The starting design is a 63-residue minibinder that lies against a START-like domain-containing protein from Flavobacteriales. Every structure and effect described here is computed, and none comes from measurement.

Target: MADKQKIELEFSVKSSVRILYQCLSTSTGLSEWFADDVTIKNDQARFEWDGSVEEAKILGKKQDLFIKYQMLEDEGTDYYFEFAIRIDPLTGDVGLFVTDFAEEDEVDEQSRLWESQINELRHILGG

Starting design: DLAEEIRRLKRRYKRARRELRALLENGDPDDPEDRRALRIVYRAKKFYRRKYRRLKRRYEREQ

Folding the sequences together gives this model.
């Protein structure tokens, strides 16, 4: 059994909650920053990176709050990745919370990839 | 030639991992081209690792 470690990251994002959620949950939004192309239909997502296709299912979602994906390769496991949105009660800043899982020797690389991808998201959001 | 394919995939995985390390050490996180390169190389690394493991399990079953 592969042992994946949980990754939990928090980012501040300058955006309305609704616009941010659209970037995390729609074909058009995810295609702007997350993958080369994304198609979401019937709680299934298709991601394309450099001509290679990966598929996922949406395990759960709630408008403006969260969306949880599971790559097909992880089917039958407890591994997933999730975007959640919360407002920081002290600053009013919109927070994007990312949960993911990676093997021990990939945790640092995966975390740094998320930081890079969220920087891309920030650029499309104007911040 | 399953054994040869496994060796080819392992070489591709190792190359992608070296490129990823170089991008993490030398890339500019504020440069959109470096961010795109990082994403591409990381996904390639994961793809080759996954395929290598799948074929290796198959090879071991056939021994």
């Amino acid at each position: 059994m592969a042992d994946k470690q949980k990754i939990e990251l928090e980012f501040s994002v300058k955006s309305s909650v609704r616009i941010l959620y659209q970037c995390l949950s729609t074909s058009t939004g995810l295609s702007e920053w997350f993958a080369d192309d994304v198609t979401i239909k019937n709680d299934q997502a298709r991601f394309e990176w450099d001509g290679s296709v990966e598929e996922a299912k949406i395990l759960g979602k709630k408008q403006d709050l969260f969306i949880k994906y599971q790559m097909l390769e992880d089917e039958g496991t407890d591994y997933y990745f999730e975007f959640a949105i919360r407002i920081d009660p002290l600053t009013g800043d919109v927070g994007l919370f990312v949960t993911d899982f990676a093997e021990e020797d990939e945790v640092d690389e995966q975390s740094r990839l998320w930081e890079s991808q969220i920087n891309e998201l920030r650029h499309i959001l104007g911040g | 030639d399953l054994a040869e394919e496994i060796r080819r995939l392992k070489r591709r995985y190792k190359r992608a991992r070296r490129e990823l390390r170089a991008l993490l050490e030398n890339g500019d996180p504020d440069d959109p081209e470096d961010r795109r390169a990082l994403r591409i190389v990381y996904r390639a690394k994961k793809f080759y690792r996954r395929k290598y493991r799948r074929l290796k399990r198959r090879y071991e079953r056939e021994q």

The binder's second helix supplies most of the interface. Its L38 and Y42 rest on target L113, while its arginines and a lysine pair with acidic target residues, including D36, E103, E106 and E120. From the first helix, L20 and L24 lean on target E109.

## Variant 1: L20F+R49K

What happens with phenylalanine in the first helix and lysine in the second, L20F+R49K?

Result: The variant is predicted to bind more tightly and becomes the running best. F20 keeps leucine's contact with target E109 and also reaches L113. K49 retains salt bridges to target E103 and E106 but not D105, and binder R35 loses its hydrogen bond to target H123. Extra hydrophobic contact may outweigh these losses, though neither mutation is tested alone.

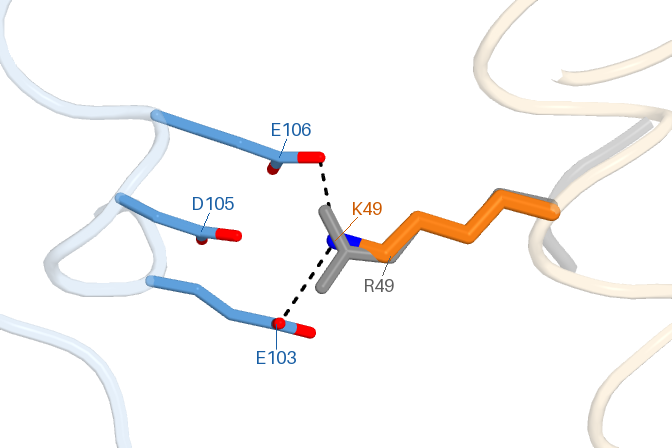
R49K beside target E103, D105 and E106, with the old side chain gray, the new one orange and target residues blue. The close-ups each come from a single predicted structure, whose polar contacts are dashed; the text counts only contacts that most of the models share.

## Variant 2: R39H

How does histidine fare in the second helix, as R39H?

Result: It is predicted to bind more weakly, so R39 stays. Arginine pairs with target D36, hydrogen-bonds to the W33 backbone and touches W49 and Q117. Shorter, mostly neutral histidine may be a poor substitute, but its modelled position is too uncertain to tell.

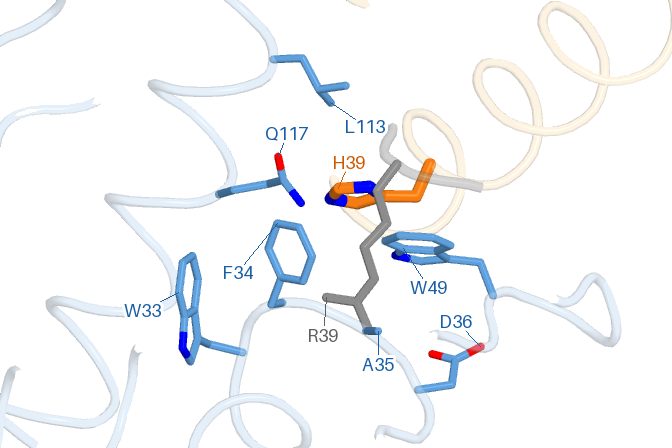
R39H with target W33, D36, W49 and Q117.

## Variant 3: R36K

Does R36K, exchanging one positive side chain for another in the second helix, matter?

Result: Predicted binding is about the same, and R36 is kept. Lysine loses the salt bridge to target D36, and binder R39 leaves target W49, suggesting that neither contact is essential.

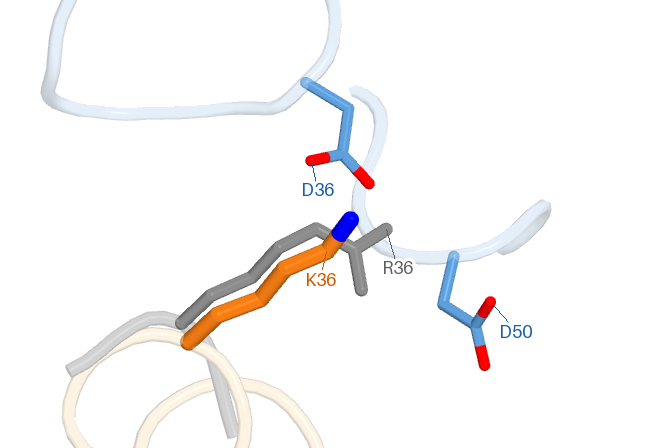
R36K near target D36 and D50.

## Variant 4: L24R

What does L24R, adding a charge to the first helix, do?

Result: This design is predicted to bind far more weakly and is dropped. L24 lies against target E109 and R112. Arginine could be repelled by R112, although no reliable placement emerges to confirm this.

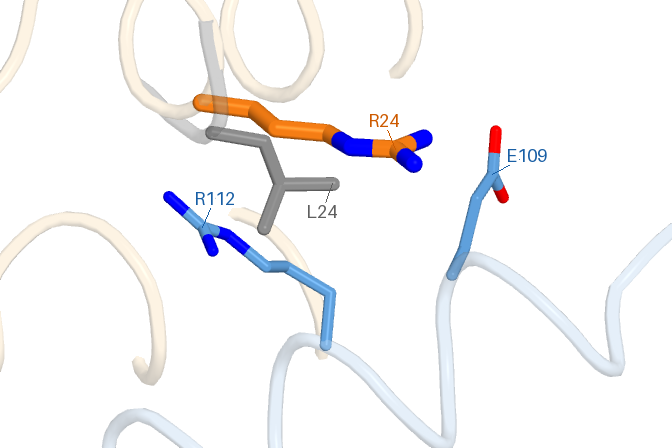
L24R beside target E109 and R112.

## Variant 5: R43G

What if R43G removes a side chain from the second helix?

Result: Modelled binding hardly changes, and R43 remains. Glycine only grazes target W49, where arginine rested, and binder L38, R39 and Y42 each lose an interaction. New bonds from binder Y13 to target E106 and from binder R17 to target D105 may compensate.

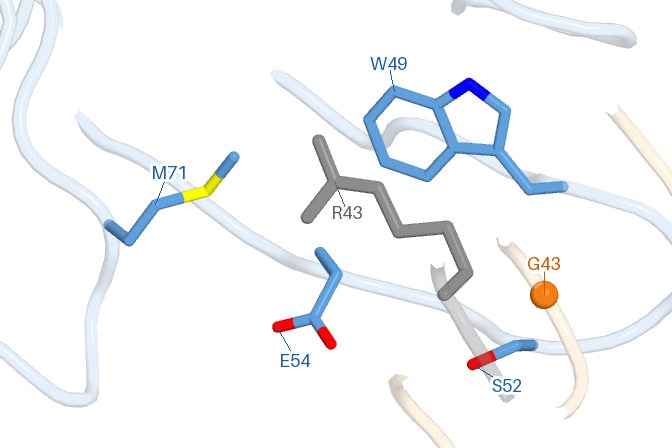
R43G with target W49, S52, E54 and M71.

## Variant 6: L24V+R35L

How does L24V+R35L, a mutation in each helix, compare?

Result: The pair is predicted to bind more weakly and is set aside. Valine shortens the side chain facing target E109 and R112, and leucine cannot reproduce R35's salt bridge to target E120. Either could matter, and the modelled arrangement is uncertain.

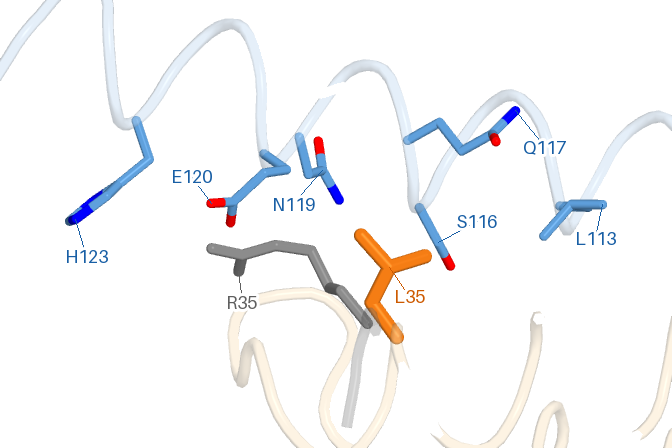
R35L near target S116, E120 and H123.

## Variant 7: V41S

What follows from V41S, a small polar substitution in the second helix?

Result: The design is predicted to bind more tightly, and S41 is carried forward. Neither side chain touches the target consistently. Elsewhere, binder P29 gains a backbone hydrogen bond to target N119, while binder R39 loses its bond to target W33. The contacts offer no clear explanation.

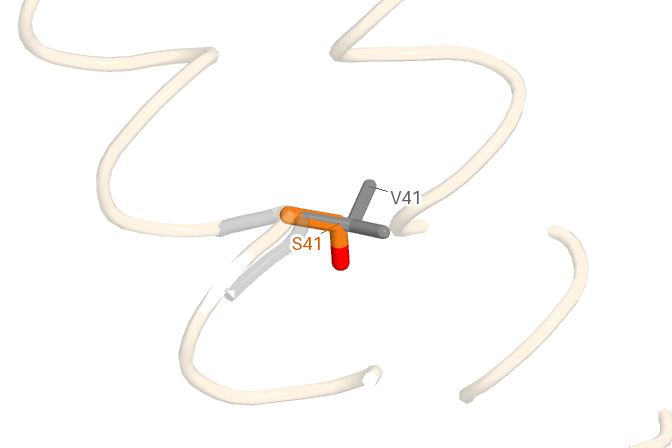
V41S, with no target residue close enough to draw.

## Variant 8: K49Y

How does an aromatic ring fare late in the second helix, as K49Y?

Result: With tyrosine, the binder is predicted to bind more weakly, so K49 stays. Salt bridges to target E103 and E106 disappear with no lasting contact in their place, and binder R53 also parts from E103. This acidic patch appears to favor positive charge.

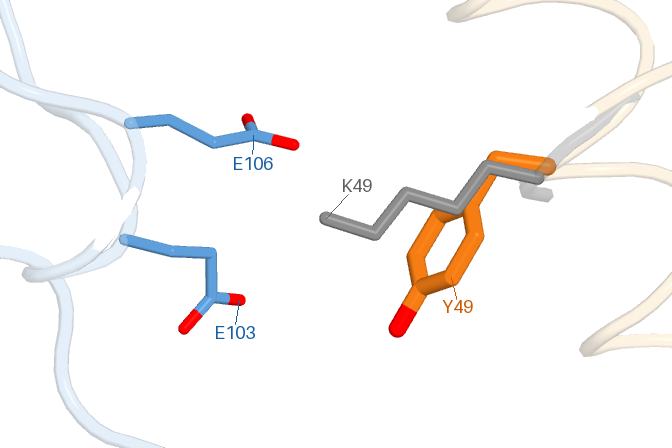
K49Y beside target E103 and E106.

## Variant 9: R35Q

What is the effect of R35Q, early in the second helix?

Result: The variant is predicted to bind far more weakly, and R35 is retained. Arginine lies along target E120 and forms a salt bridge that neutral glutamine cannot. That loss is a plausible cause, consistent with variant 6, though the new geometry is unreliable.

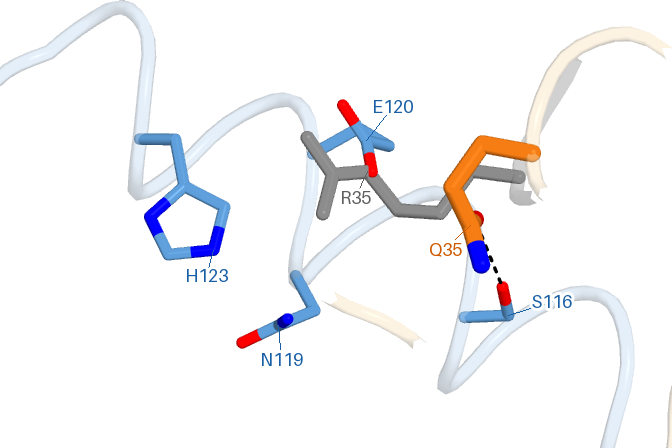
R35Q with target S116, N119, E120 and H123.

## Variant 10: F47R

What if F47R trades a ring for a charge in the second helix?

Result: It is predicted to bind more tightly and becomes the running best. Phenylalanine had no stable target partner, whereas arginine touches and hydrogen-bonds to target S52. Its long polar reach may explain the gain, despite binder R39 losing its salt bridge to target D36.

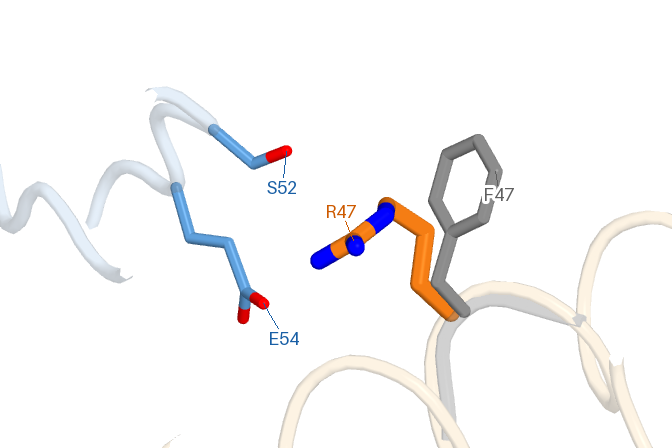
F47R near target S52 and E54.

## Variant 11: L38V+K46R+K49I

How do the second-helix mutations L38V+K46R+K49I fare together?

Result: The combination is predicted to bind far more weakly and is discarded. Shorter V38 only brushes target L113, and I49 gives up the salt bridges to target E103 and E106. R46, like lysine, pairs with target E73 while sitting near the positive K4. The losses at 38 and 49 seem the likelier causes.

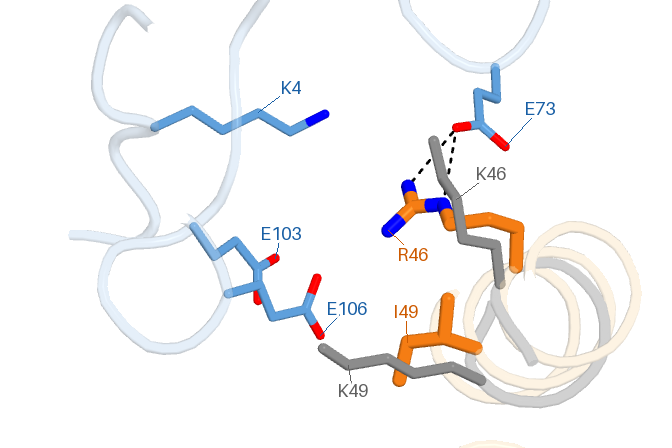
K46R+K49I with target K4, E73, E103 and E106.

## Variant 12: R39M

What does a flexible, nonpolar side chain do in R39M?

Result: Methionine is predicted to make the design bind more weakly and is not kept. It adds contacts with target L113 and Q117 to arginine's contact with W49, but binder R47 loses its hydrogen bond to target S52. On this acidic target, charge at 39 may count for more than packing.

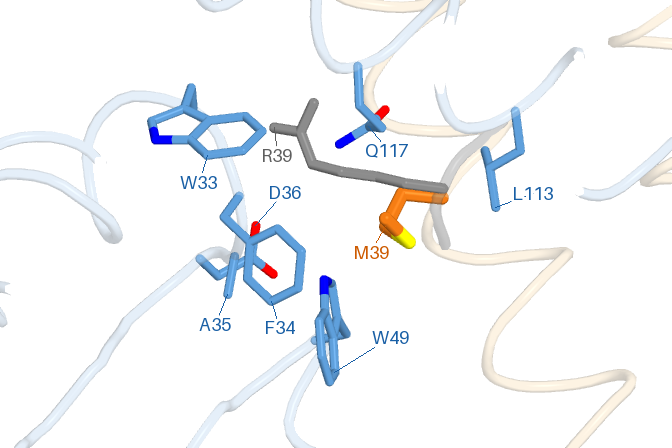
R39M among target W49, L113 and Q117.

## Variant 13: L24K+R39V

What if L24K+R39V adds a charge to the first helix and removes one from the second?

Result: The variant is predicted to bind more weakly, leaving the running best unchanged. K24 brings positive charge close to target R112 and loses the backbone hydrogen bond to it, while binder E25 loses its salt bridge there. V39 touches the same residues as methionine did. Repulsion at 24 and lost charge at 39 may both contribute.

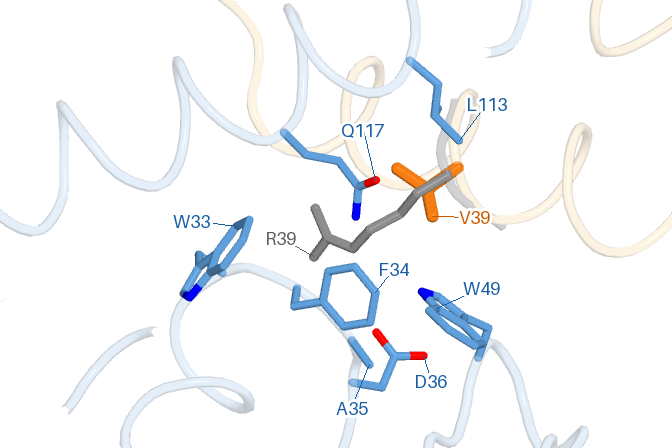
R39V among target W49, L113 and Q117.

## Variant 14: F20K+R53N

How does F20K+R53N, with a mutation in each helix, perform?

Result: This pair is predicted to bind far more weakly and is rejected. K20 forms a salt bridge with target E109 but abandons L113, and N53 cannot maintain arginine's pairing with target E103. The new bridge apparently fails to repay those losses.

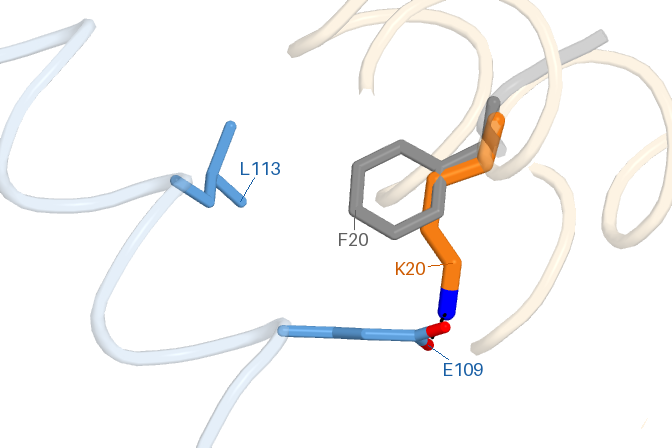
F20K beside target E109 and L113.

## Variant 15: R39K+Y42F+K46Q

What comes of R39K+Y42F+K46Q, on successive turns of the second helix?

Result: The design is predicted to bind more tightly, and all three mutations are kept. K39 exchanges contact with target W49 for contact with Q117, a hydrogen bond to the W33 backbone and a salt bridge to E120. F42 still rests on target Q110 and L113, without tyrosine's hydrogen bond. Q46 sacrifices a salt bridge to target E73 but removes a like charge near target K4. The new bonds and reduced repulsion could both help, but their shares cannot be separated.

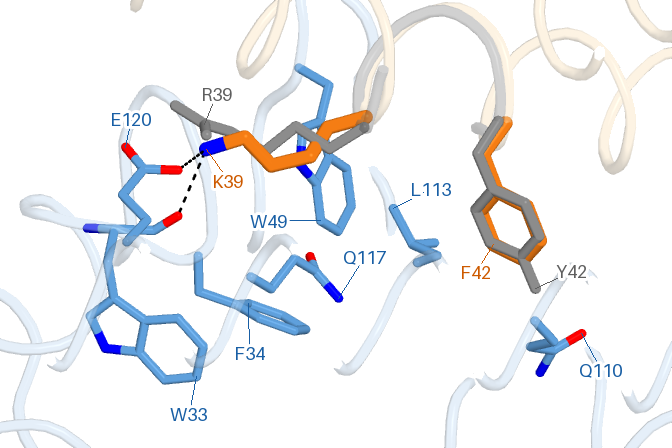
R39K+Y42F with target W33, Q110, L113, Q117 and E120.

## Variant 16: K45F

Does K45F, in the middle of the second helix, change anything?

Result: Predicted binding stays about level, and K45 remains. Phenylalanine replaces salt bridges to target E106 and E109 with packing against E106. Binder Q46 gains a hydrogen bond to that same glutamate, perhaps balancing the exchange.

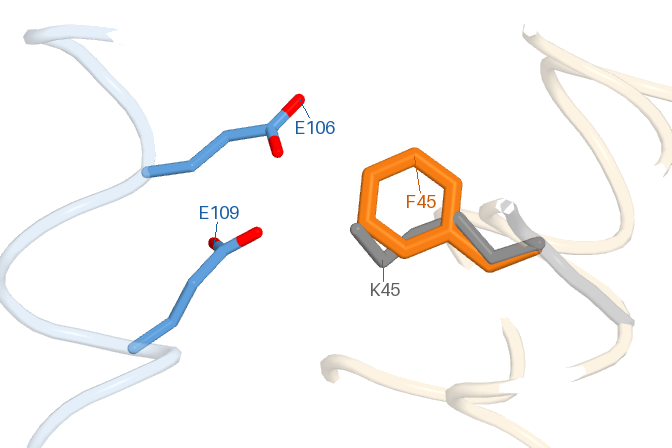
K45F beside target E106 and E109.

## Variant 17: F20R+L24F

What happens when the first helix receives F20R+L24F?

Result: The variant is predicted to bind far more weakly and is not adopted. R20 pairs with target E109 but loses L113, as lysine did. F24 still touches target E109 and R112, without the backbone hydrogen bond, and binder R21, E25 and R36 lose salt bridges. Lost hydrophobic contact and added bulk may together unsettle the helix's fit.

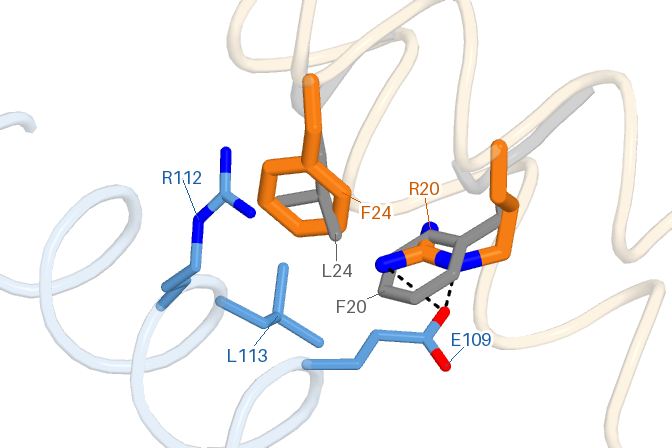
F20R+L24F with target E109, R112 and L113.

## The final design

The best design overall is L20F+R39K+V41S+Y42F+K46Q+F47R+R49K, reached in variant 15. It is predicted to bind far more tightly than the start, with a confidently modelled interface.

Final design: DLAEEIRRLKRRYKRARREFRALLENGDPDDPEDRRALKISFRAKQRYKRKYRRLKRRYEREQ

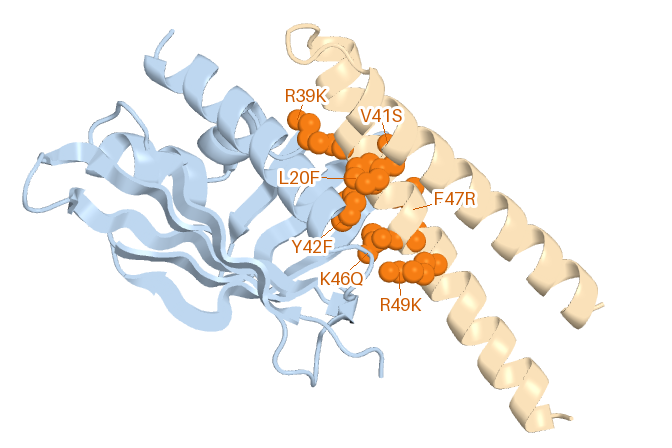
The final complex, with the target pale blue, the binder pale orange and side chains that differ from the start as orange spheres.

The predictions favor a hydrophobic center, with binder F20, L38 and F42 against target L113, and leucine at 24 beside target E109 and R112. Around it they favor positive side chains facing acidic ones: binder R35 and K39 at target E120, K49 at target E103 and E106, and R53 at target E103. Serine at 41 and arginine at 47 are also favored, while support for the choices at 20, 38, 42, 46 and 53 comes only from combined mutations. Binder positions 36, 43 and 45 tolerate the substitutions tried.

The predictions argue against positive charge at binder positions 20 and 24, against resizing L24 or shortening L38, and against removing the charge at 35, 39 or 49.